Interviewer: The target is a DinB family protein from a Thorarchaeota archaeon, and the binder is a nanobody. What are the two sequences?

Designer: Both are numbered sequentially along the chain.

Target: MTERFTMSIKNTFAKGLLRQYQSSWKMLRNAIENVPDEKWHDGSEDWYFSLSAYHIVETMEFYMNDDPDVMNWGSRAGFDWDNVKDKQKDVLPKISKKLVMTYLDEMEKRFTQTINSMTTEKIESKDGFHWFDSIFEKLLYLLRHNMHHNGELSRTLRDWGCKRSKWV
Starting binder: QVQLVESGGGLVQAGGSLRLSCAASGSTSSIYAMGWYRQAPGKERELVAAIMTDSPSTYYADSVKGRFTISRDNAKNTVYLQMNSLKPEDTAVYYCAAKVFGSRADYWGQGTQVTVSS

Computed backbone of the complex, before any changes:
């Protein structure tokens, strides 16, 4: 293979990853769209639906970095998790649907650009997330993480009697 | 928030073995990785081994590959470091650390001394 500097990866794995991520993003969008506004900040005793949705998107940014230590958790929503974690539910930030959807749009775009420019050498290499043997493993893990939390959101919608996110 | 307590350190002859334990308590549901660092006198703290809490994914420093094994027991929120074929240069204070979603800073245990005599 002499195409290491091409604009995109010409292999089945990168293509498959992108399509699976696109489905996961559609499912997350559907879940956010199906939650009524009055329930957006509702949820468990110590967590909101909105924070779960924000977490899915924030961890996309986290794992798209090449070093876990550069992440500025909470910054997209104007807060610092170190200032709010371990607090009672009534002091947790209330992050708007619009903010979460805007953040998701940015992360979809960034992910798509990253995968389309991914070389075989790069996807097989390691980065600062030392516990993954390759960026490929990291991206598989992130997909699993996204779908796990999407499933929790879908279950919450069902428990509330709301329209669930459709499998796509 | 998260408290980490190490145990299992001590004095051992070269070629011997020790097993370190690190028990996590508090708000442990957001921990995504745990690991062991070590610091010898006059040296910088170095990452020795790390493990994800929900995946078999692991890391080992080159100096310990093949000799050390990290593992976890999620029911006990505990991470272990099995140290075999110990050498005098493994002598250090070993620290457990946890990486938590939403926190820039890692959480640290108090450290446990490992001394390997020749």
């Amino acid at each position: 293979m002499t195409e290491r500097f091409t604009m995109s990866i010409k292999n089945t794995f990168a293509k498959g990853l992108l399509r699976q991520y696109q489905s996961s993003w559609k499912m997350l969008r559907n879940a956010i769209e199906n939650v009524p506004d009055e329930k957006w900040h509702d949820g468990s005793e110590d967590w909101y639906f909105s924070l779960s949705a924000y977490h899915i998107v924030e961890t996309m940014e986290f794992y798209m970095n090449d070093d876990p230590d550069v992440m500025n958790w909470g910054s997209r929503a104007g807060f610092d998790w170190d200032n709010v974690k371990d607090k009672q539910k009534d002091v947790l930030p209330k992050i708007s649907k619009k903010l979460v959807m805007t953040y998701l749009d940015e992360m979809e775009k960034r992910f798509t650009q990253t995968i389309n420019s991914m070389t075989t050498e790069k996807i097989e290499s390691k980065d600062g997330f030392h516990w993954f043997d390759s960026i490929f493993e990291k991206l598989l893990y992130l997909l699993r993480h996204n779908m796990h939390h999407n499933g929790e959101l879908s279950r919450t919608l069902r428990d509330w009697g709301c329209k669930r996110s459709k499998w796509v | 928030q998260v408290q980490l307590v190490e145990s299992g350190g001590g004095l051992v002859q070269a070629g011997g073995s020790l097993r370190l334990s690190c028990a996590a308590s508090g708000s442990t549901s957001s921990i995504y990785a745990m690991g062991w660092y070590r610091q010898a006198p006059g040296k910088e703290r170095e990452l020795v081994a790390a493990i994800m809490t929900d995946s078999p994914s692991t890391y080992y420093a080159d100096s310990v590959k093949g000799r050390f094994t990290i593992s976890r027991d999620n029911a006990k929120n505990t991470v272990y470091l099995q140290m075999n074929s110990l050498k005098p240069e493994d002598t250090a204070v070993y620290y457990c650390a946890a990486k938590v979603f939403g926190s820039r800073a890692d959480y640290w245990g108090q450290g446990t001394q490992v001394t390997v005599s020749s």

Every structure here, and every gain or loss in binding, is a computed prediction and not a laboratory measurement.

Interviewer: The first candidate carries S55P, in CDR2 of the binder. What happens?

Designer: The modelled interface deteriorates, so the template stays as it is. Neither the starting design nor this candidate is placed reliably on the target, so no contacts can explain the result. Proline is more rigid than serine and lacks its hydroxyl, but whether that matters here is open.

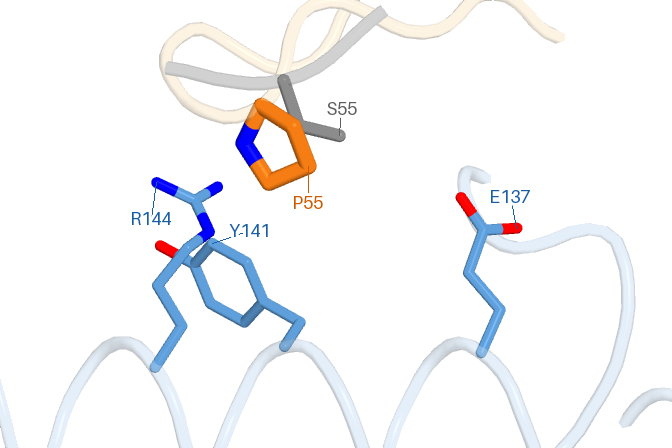
Close-up of S55P, with the old side chain in gray, the new one in orange and the target's E137, Y141 and R144 in blue. Only one of the repeated predictions is pictured each time, with dashes for its possible hydrogen bonds; a bond that most other predictions lack is treated as absent in the text.

Interviewer: Next door in CDR2, the second candidate makes the replacement D54Y. Does a large aromatic help?

Designer: No, the interface is predicted to deteriorate, and D54 stays in the template. The replacement trades a small, negatively charged side chain for a bulky ring. Again the placement is uncertain before and after, so the contacts give no reason.

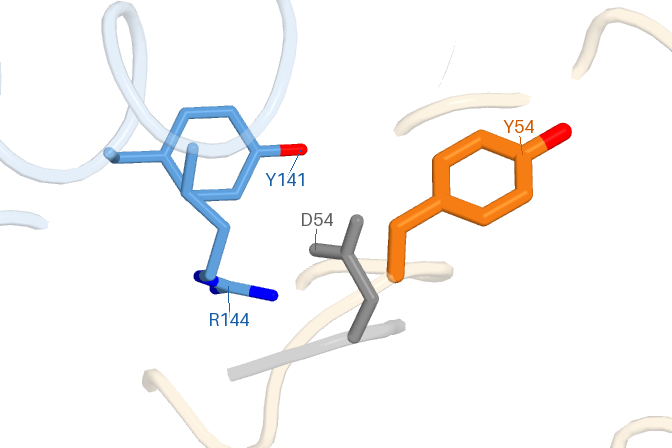
Close-up of D54Y beside the target's Y141 and R144.

Interviewer: Back to position 55, this time with S55H. Is histidine any different from proline?

Designer: It fares no better against the template: the modelled interface deteriorates, and serine remains. Histidine keeps some polarity but adds a ring. Two quite different side chains have now lost to serine at 55, though without a dependable pose the cause stays unknown.

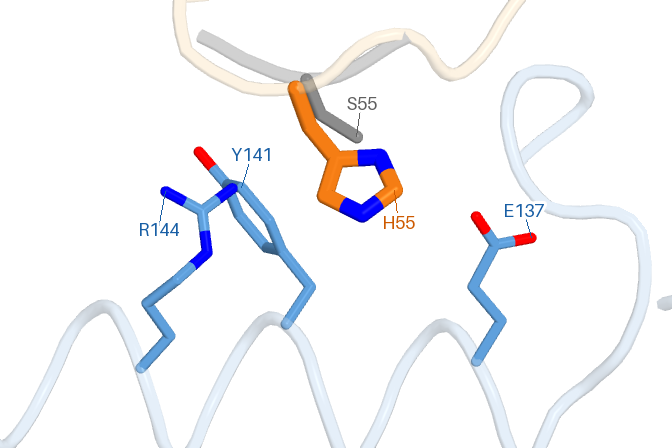
Close-up of S55H beside the target's E137, Y141 and R144.

Interviewer: Now CDR1, with Y32W. One aromatic takes the place of another. Better or worse?

Designer: Worse. The interface deteriorates in the prediction and Y32 is kept. Tryptophan is larger than tyrosine and has no hydroxyl, but the uncertain models can't say which difference counts, if either does.

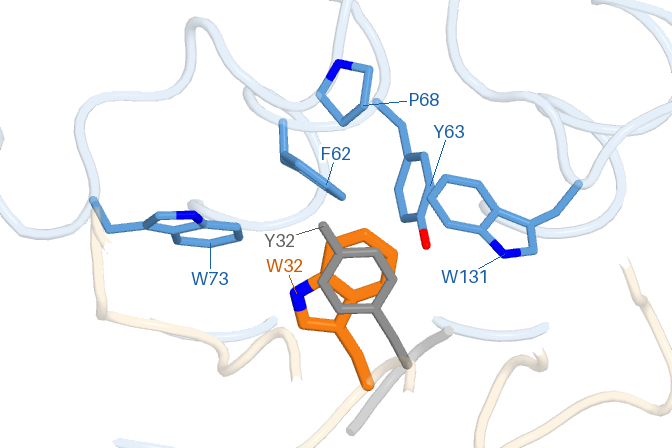
Close-up of Y32W beside the target's F62, Y63, P68, W73 and W131.

Interviewer: The next candidate moves to CDR3 with G102R. Glycine has no side chain at all, and arginine has a long, charged one. How does it fare?

Designer: The modelled interface improves, and R102 joins the template. With glycine the pose was unreliable. With arginine the binder settles against the target, where R102 lies along W47, W73 and W81 and hydrogen-bonds to H55. A likely reason is that a long, positively charged side chain can both lie against aromatic rings and form a polar contact, neither of which glycine's lone hydrogen can do.

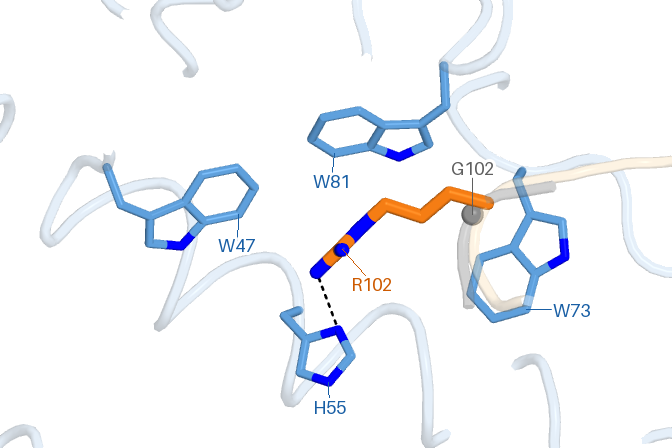
Close-up of G102R beside the target's W47, H55, W73 and W81.

Interviewer: Then two CDR3 replacements come together, R102V and R104S. What does the pair do to this new template?

Designer: The interface deteriorates sharply, and both arginines stay. In the template, R102 has the contacts just described, while R104 hydrogen-bonds to the target's N72 and forms a salt bridge with D80. In the candidate the reliable placement is gone. Both replacements remove a positive charge, which probably hurts beside the acidic D80, but the pair can't show how much each contributes.

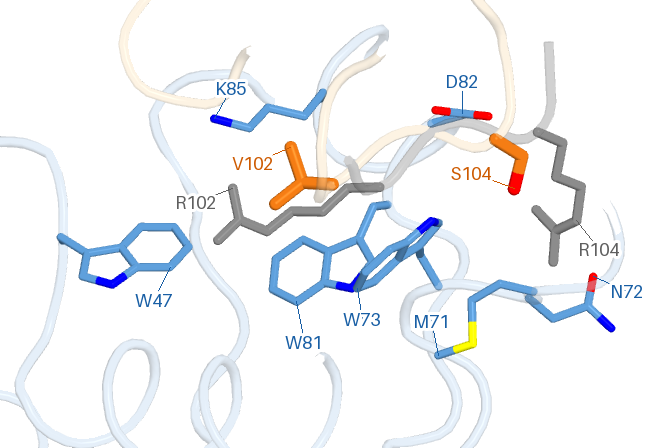
Close-up of R102V and R104S beside the target's W47, M71, N72, W73, W81, D82 and K85.

Interviewer: Y107V sits near the end of CDR3. Does the interface need that tyrosine?

Designer: It seems to, since the modelled interface deteriorates with valine and the template keeps Y107. The tyrosine only grazes the target's K85, and valine makes no steady contact at all. Elsewhere the binder's S103 gains a hydrogen bond to K85, while R104 loses its hydrogen bond to N72. Valine is smaller and nonpolar, so it probably offers K85 less than tyrosine does.

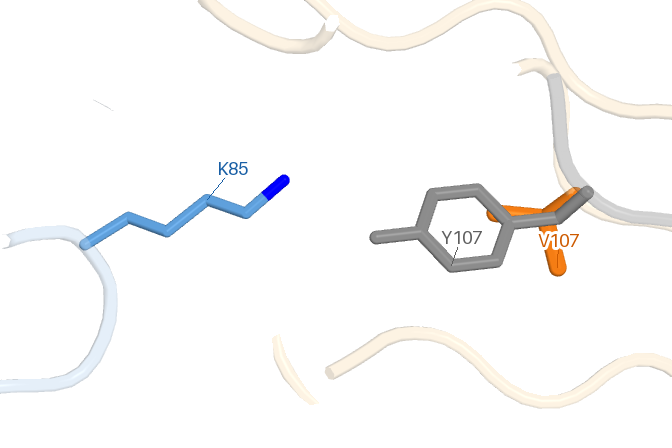
Close-up of Y107V beside the target's K85.

Interviewer: The following candidate combines R104S with Y107I. Another double change in CDR3. The outcome?

Designer: A sharp deterioration, and neither replacement is carried forward. R104 gives up its hydrogen bond to N72 and its salt bridge with D80, Y107 gives up its light touch on K85, and the pose is no longer dependable. Serine carries no charge to pair with D80, which is a plausible part of the loss. The two effects can't be separated, though valine at 107 already did worse on its own.

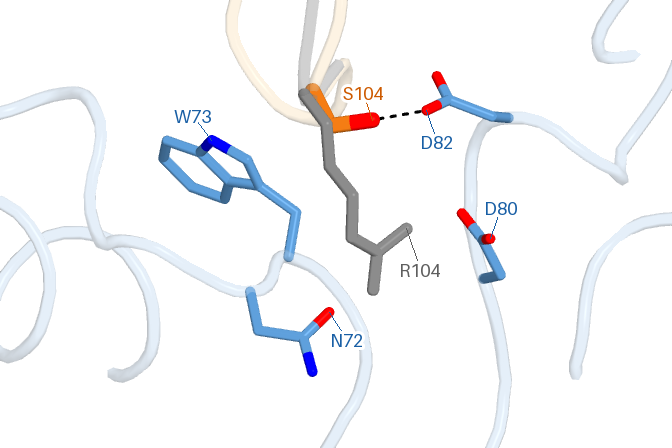
Close-up of R104S beside the target's N72, W73, D80 and D82.

Interviewer: In CDR2, S57R puts a long, positive side chain in place of a small one. Does arginine repeat its success at 102?

Designer: It does not. The modelled interface deteriorates sharply, and S57 stays in the template. The serine sits against the target's W131 and hydrogen-bonds to E137, and the arginine candidate has no trustworthy placement. On charge alone, arginine near E137 looks attractive, so size is the likelier problem: the space that suits serine may be too tight.

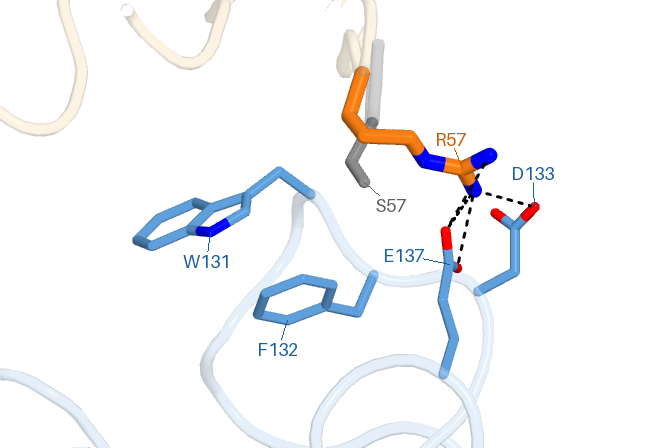
Close-up of S57R beside the target's W131, F132, D133 and E137.

Interviewer: Two neighbors in CDR1 change next, Y32M and A33F. One loses a ring and the other gains one. What is the result?

Designer: The interface deteriorates sharply in the prediction, and the template keeps Y32 and A33. Y32 rests against the target's F62 and W131, and A33 also touches W131. With both replaced, the binder is no longer placed with confidence. Methionine gives up the aromatic ring, while phenylalanine adds bulk where alanine was small. Either could do the damage, and the pair doesn't tell us which.

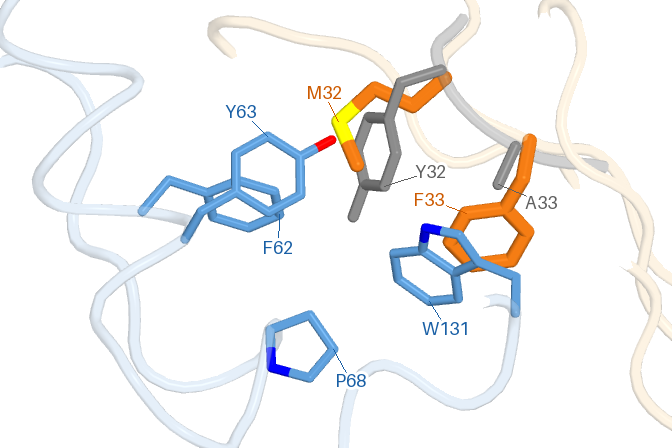
Close-up of Y32M and A33F beside the target's F62, Y63, P68 and W131.

Interviewer: S103H returns to CDR3, between the two arginines. Where does that leave the interface?

Designer: Essentially level with the template, so S103 is retained. The serine lightly touches W73, D82 and K85, and the histidine settles on D82 alone. Other contacts shift too: the binder's F101 gains contact with the target's Y63, while S27 loses a hydrogen bond to D86 and S55 loses contact with Y141. Gains and losses may roughly cancel.

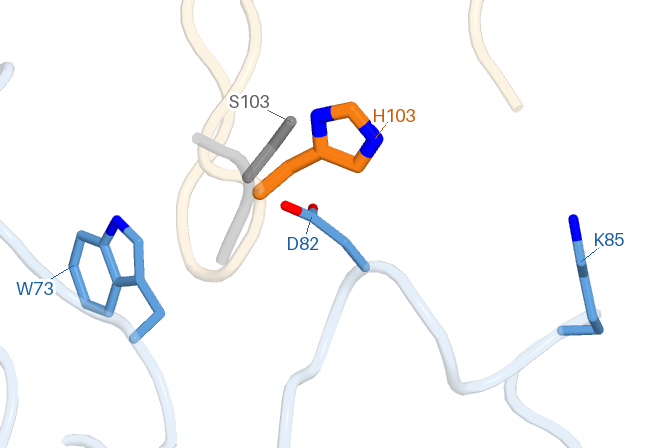
Close-up of S103H beside the target's W73, D82 and K85.

Interviewer: Here is a candidate that spans two loops, S57M in CDR2 and R102Y in CDR3. Does it hold up?

Designer: The modelled interface deteriorates, and both positions keep their template residues. S57 loses its contact with W131 and its hydrogen bond to E137. R102 loses W47, W73, W81 and the hydrogen bond to H55. No dependable pose replaces them. Methionine can't hydrogen-bond to E137 as serine does, and tyrosine lacks arginine's charge, so both may contribute, in unknown shares.

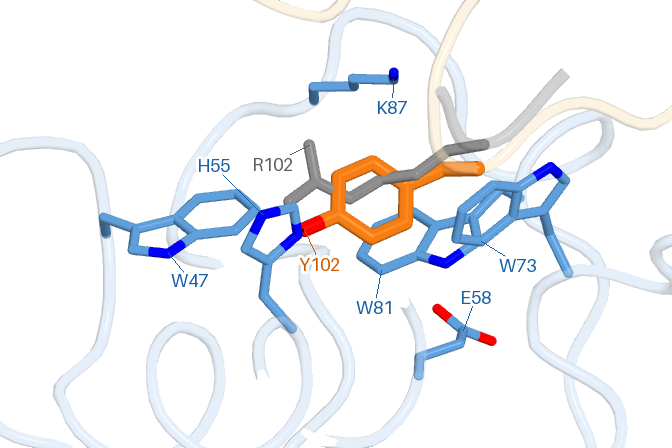
Close-up of R102Y beside the target's W47, H55, E58, W73, W81 and K87.

Interviewer: Position 32 comes back with Y32F, joined by D54G in CDR2. One drops a hydroxyl, the other a whole charged side chain. Which way does it go?

Designer: The modelled interface improves, and both replacements enter the template. F32 keeps the contacts Y32 had with the target's F62 and W131. At 54, aspartate's hydrogen bond to Y141 and its contact with that ring disappear, but the backbone hydrogen bond to R144 survives. The contacts don't explain the gain, since they only shrink. One possibility is that a purely nonpolar ring suits the greasy surface around F62 and W131, but no variant isolates either replacement.

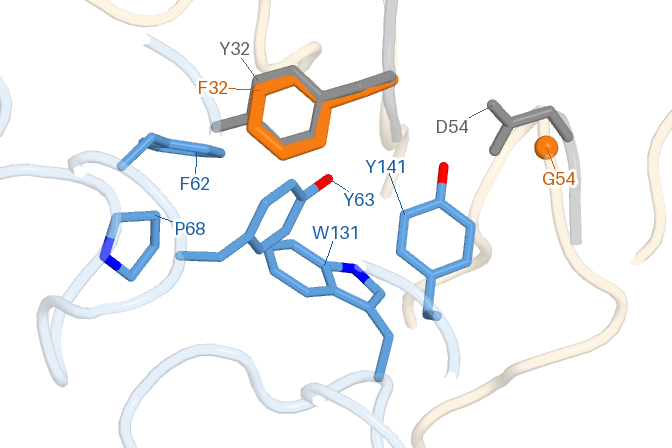
Close-up of Y32F and D54G beside the target's F62, Y63, P68, W131 and Y141.

Interviewer: I51W puts a very large residue at the start of CDR2. Does the extra surface pay?

Designer: No, the interface deteriorates sharply, and I51 remains. The isoleucine has no steady contact with the target, so there is no direct interaction to lose, and the tryptophan candidate isn't reliably placed. The contacts leave this unexplained. Perhaps the much larger side chain disturbs the loop around it.

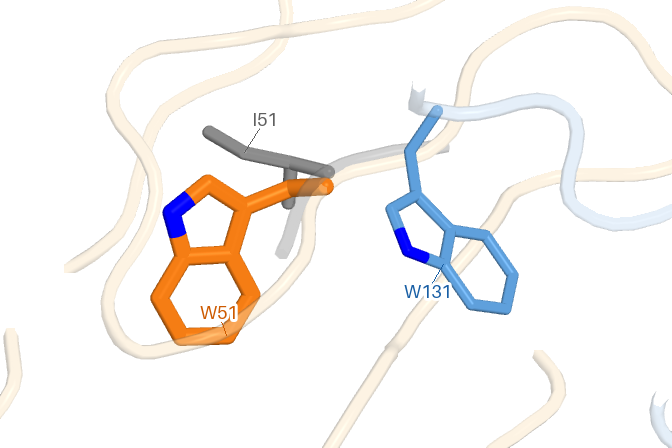
Close-up of I51W beside the target's W131.

Interviewer: The next pair is S30D in CDR1 and R102G in CDR3, which puts the original glycine back at 102. What follows?

Designer: A sharp deterioration, so the template keeps S30 and R102. S30 has no steady contact with the target. R102 hydrogen-bonds to H55 and lies against W73 and W81, all of which glycine gives up, and the confident placement goes too. Since G102R alone brought an improvement earlier, undoing it probably accounts for part of the loss. What D30 adds is unknown.

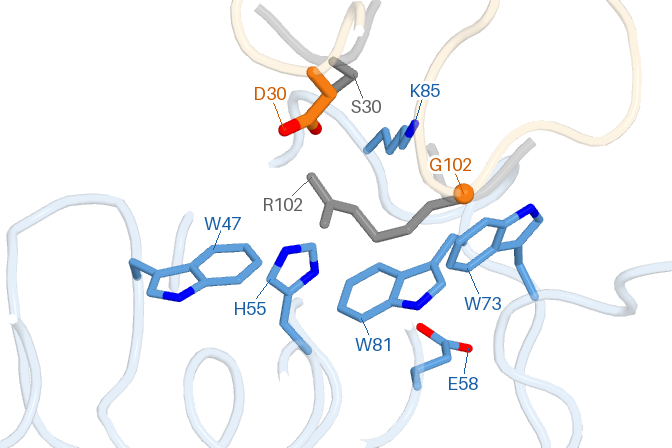
Close-up of S30D and R102G beside the target's W47, H55, E58, W73, W81 and K85.

Interviewer: R102K and R104N are gentler: one keeps its charge, the other stays polar. Is that enough?

Designer: Not quite. The modelled interface deteriorates, though less severely than with R102V and R104S, and the arginines stay. K102 touches W47, H55 and W81 but loses the hydrogen bond to H55 and the contact with W73. N104 gives up salt bridges with D80 and D82. It gains hydrogen bonds to N72, D80 and the backbone of W73, keeps its own backbone bond to D82, and touches N72 and W73. F101 also loses T59. Neutral asparagine can't replace a charge pairing with two aspartates, which probably matters, but the pair hides each share.

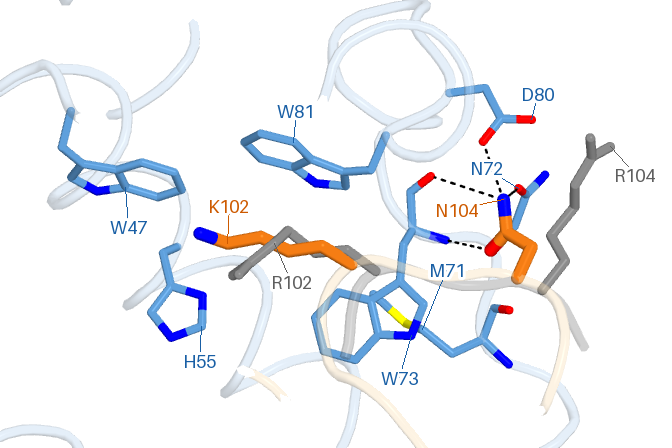
Close-up of R102K and R104N beside the target's W47, H55, M71, N72, W73, D80 and W81.

Interviewer: F101Y, in CDR3, adds a single hydroxyl to a ring. Does so small a change register?

Designer: It registers strongly: the modelled interface improves by a large margin, and Y101 enters the template. F101 already lies against the target's T59, F62, Y63 and W73. Y101 keeps all four, adds contact with H55, and hydrogen-bonds to Y63. The likely reason is that tyrosine retains the aromatic surface while its hydroxyl supplies a polar contact that phenylalanine can't make.

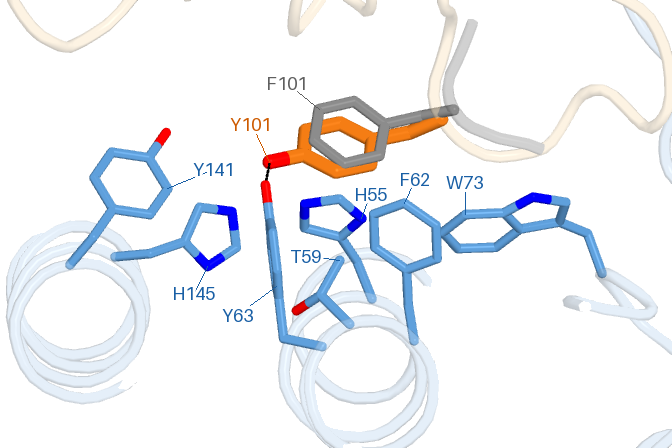
Close-up of F101Y beside the target's H55, T59, F62, Y63, W73, Y141 and H145.

Interviewer: And M52V, in CDR2, shortens a nonpolar side chain. How does that compare with the template?

Designer: The interface deteriorates in the prediction, and M52 stays. Methionine reaches W131, F132 and Y141, while valine keeps W131 and Y141 but misses F132. T53 gains a backbone hydrogen bond to Y141, yet S57 loses contact with W131 and R104 loses its salt bridges with D80 and D82. Valine's shorter side chain probably covers less of the aromatic surface.

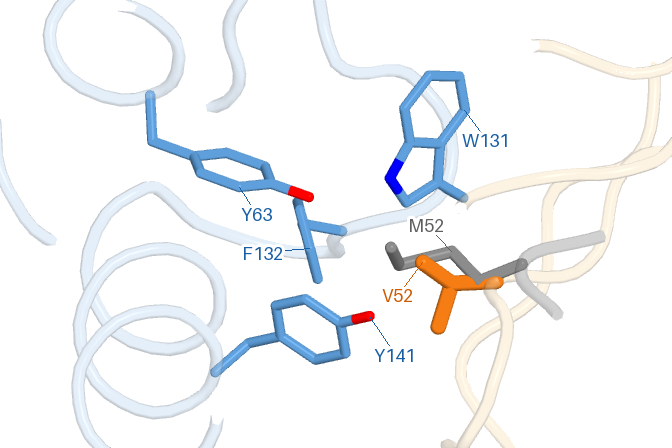
Close-up of M52V beside the target's Y63, W131, F132 and Y141.

Interviewer: Which design stands as the overall best?

Designer: The template with Y32F, D54G, F101Y and G102R, which is predicted to be far better than the starting design and now has a confident pose.

Final binder: QVQLVESGGGLVQAGGSLRLSCAASGSTSSIFAMGWYRQAPGKERELVAAIMTGSPSTYYADSVKGRFTISRDNAKNTVYLQMNSLKPEDTAVYYCAAKVYRSRADYWGQGTQVTVSS

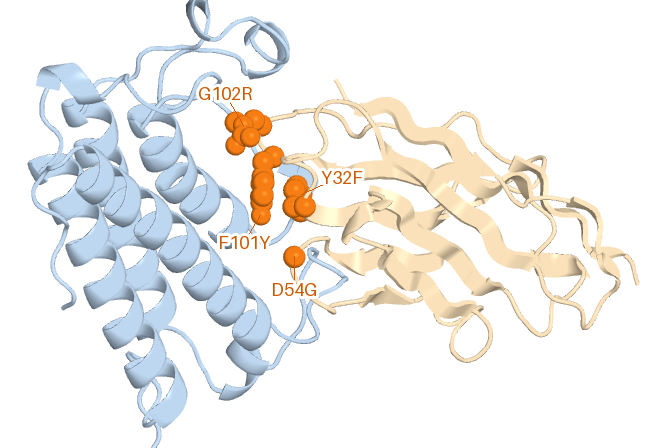
The whole final complex, with the target in pale blue, the binder in pale orange and the side chains that differ from the start as orange spheres.

Interviewer: So what does this target want from a binder?

Designer: The predictions favor a CDR3 that combines aromatic surface with positive charge. Position 101 wants a ring with a hydroxyl, lying among H55, T59, F62, Y63 and W73. Position 102 favors arginine, against W47 and W81 and bonded to H55. Glycine is the clearest loser there, while valine, tyrosine and lysine lost only in company with other replacements. At 104, arginine faces D80 and D82; serine and asparagine did worse, but never alone. K99 also pairs with the target's D69, though no replacement tests it. Y107, which hydrogen-bonds to K85 in the final model, is preferred over valine.

Interviewer: And the other two loops?

Designer: They mostly meet W131 and its neighbors. Position 32 suits a ring of moderate size: phenylalanine is in the best design, tryptophan did worse, and methionine failed alongside A33F. M52 wants its length. S57 seems to want to stay small and polar, since arginine there was costly. Glycine is accepted at 54, where its backbone bonds to R144, whereas tyrosine did worse in the starting design. Serine at 55 beat proline and histidine, for reasons the models don't show.

Interviewer: What should a designer avoid?

Designer: Bulk in tight parts of CDR1 and CDR2, including position 51, which doesn't touch the target at all, and the loss of positive charge near D80 and D82. One weakness remains untested: the binder's D106 sits close to the target's D69, and like charges repel.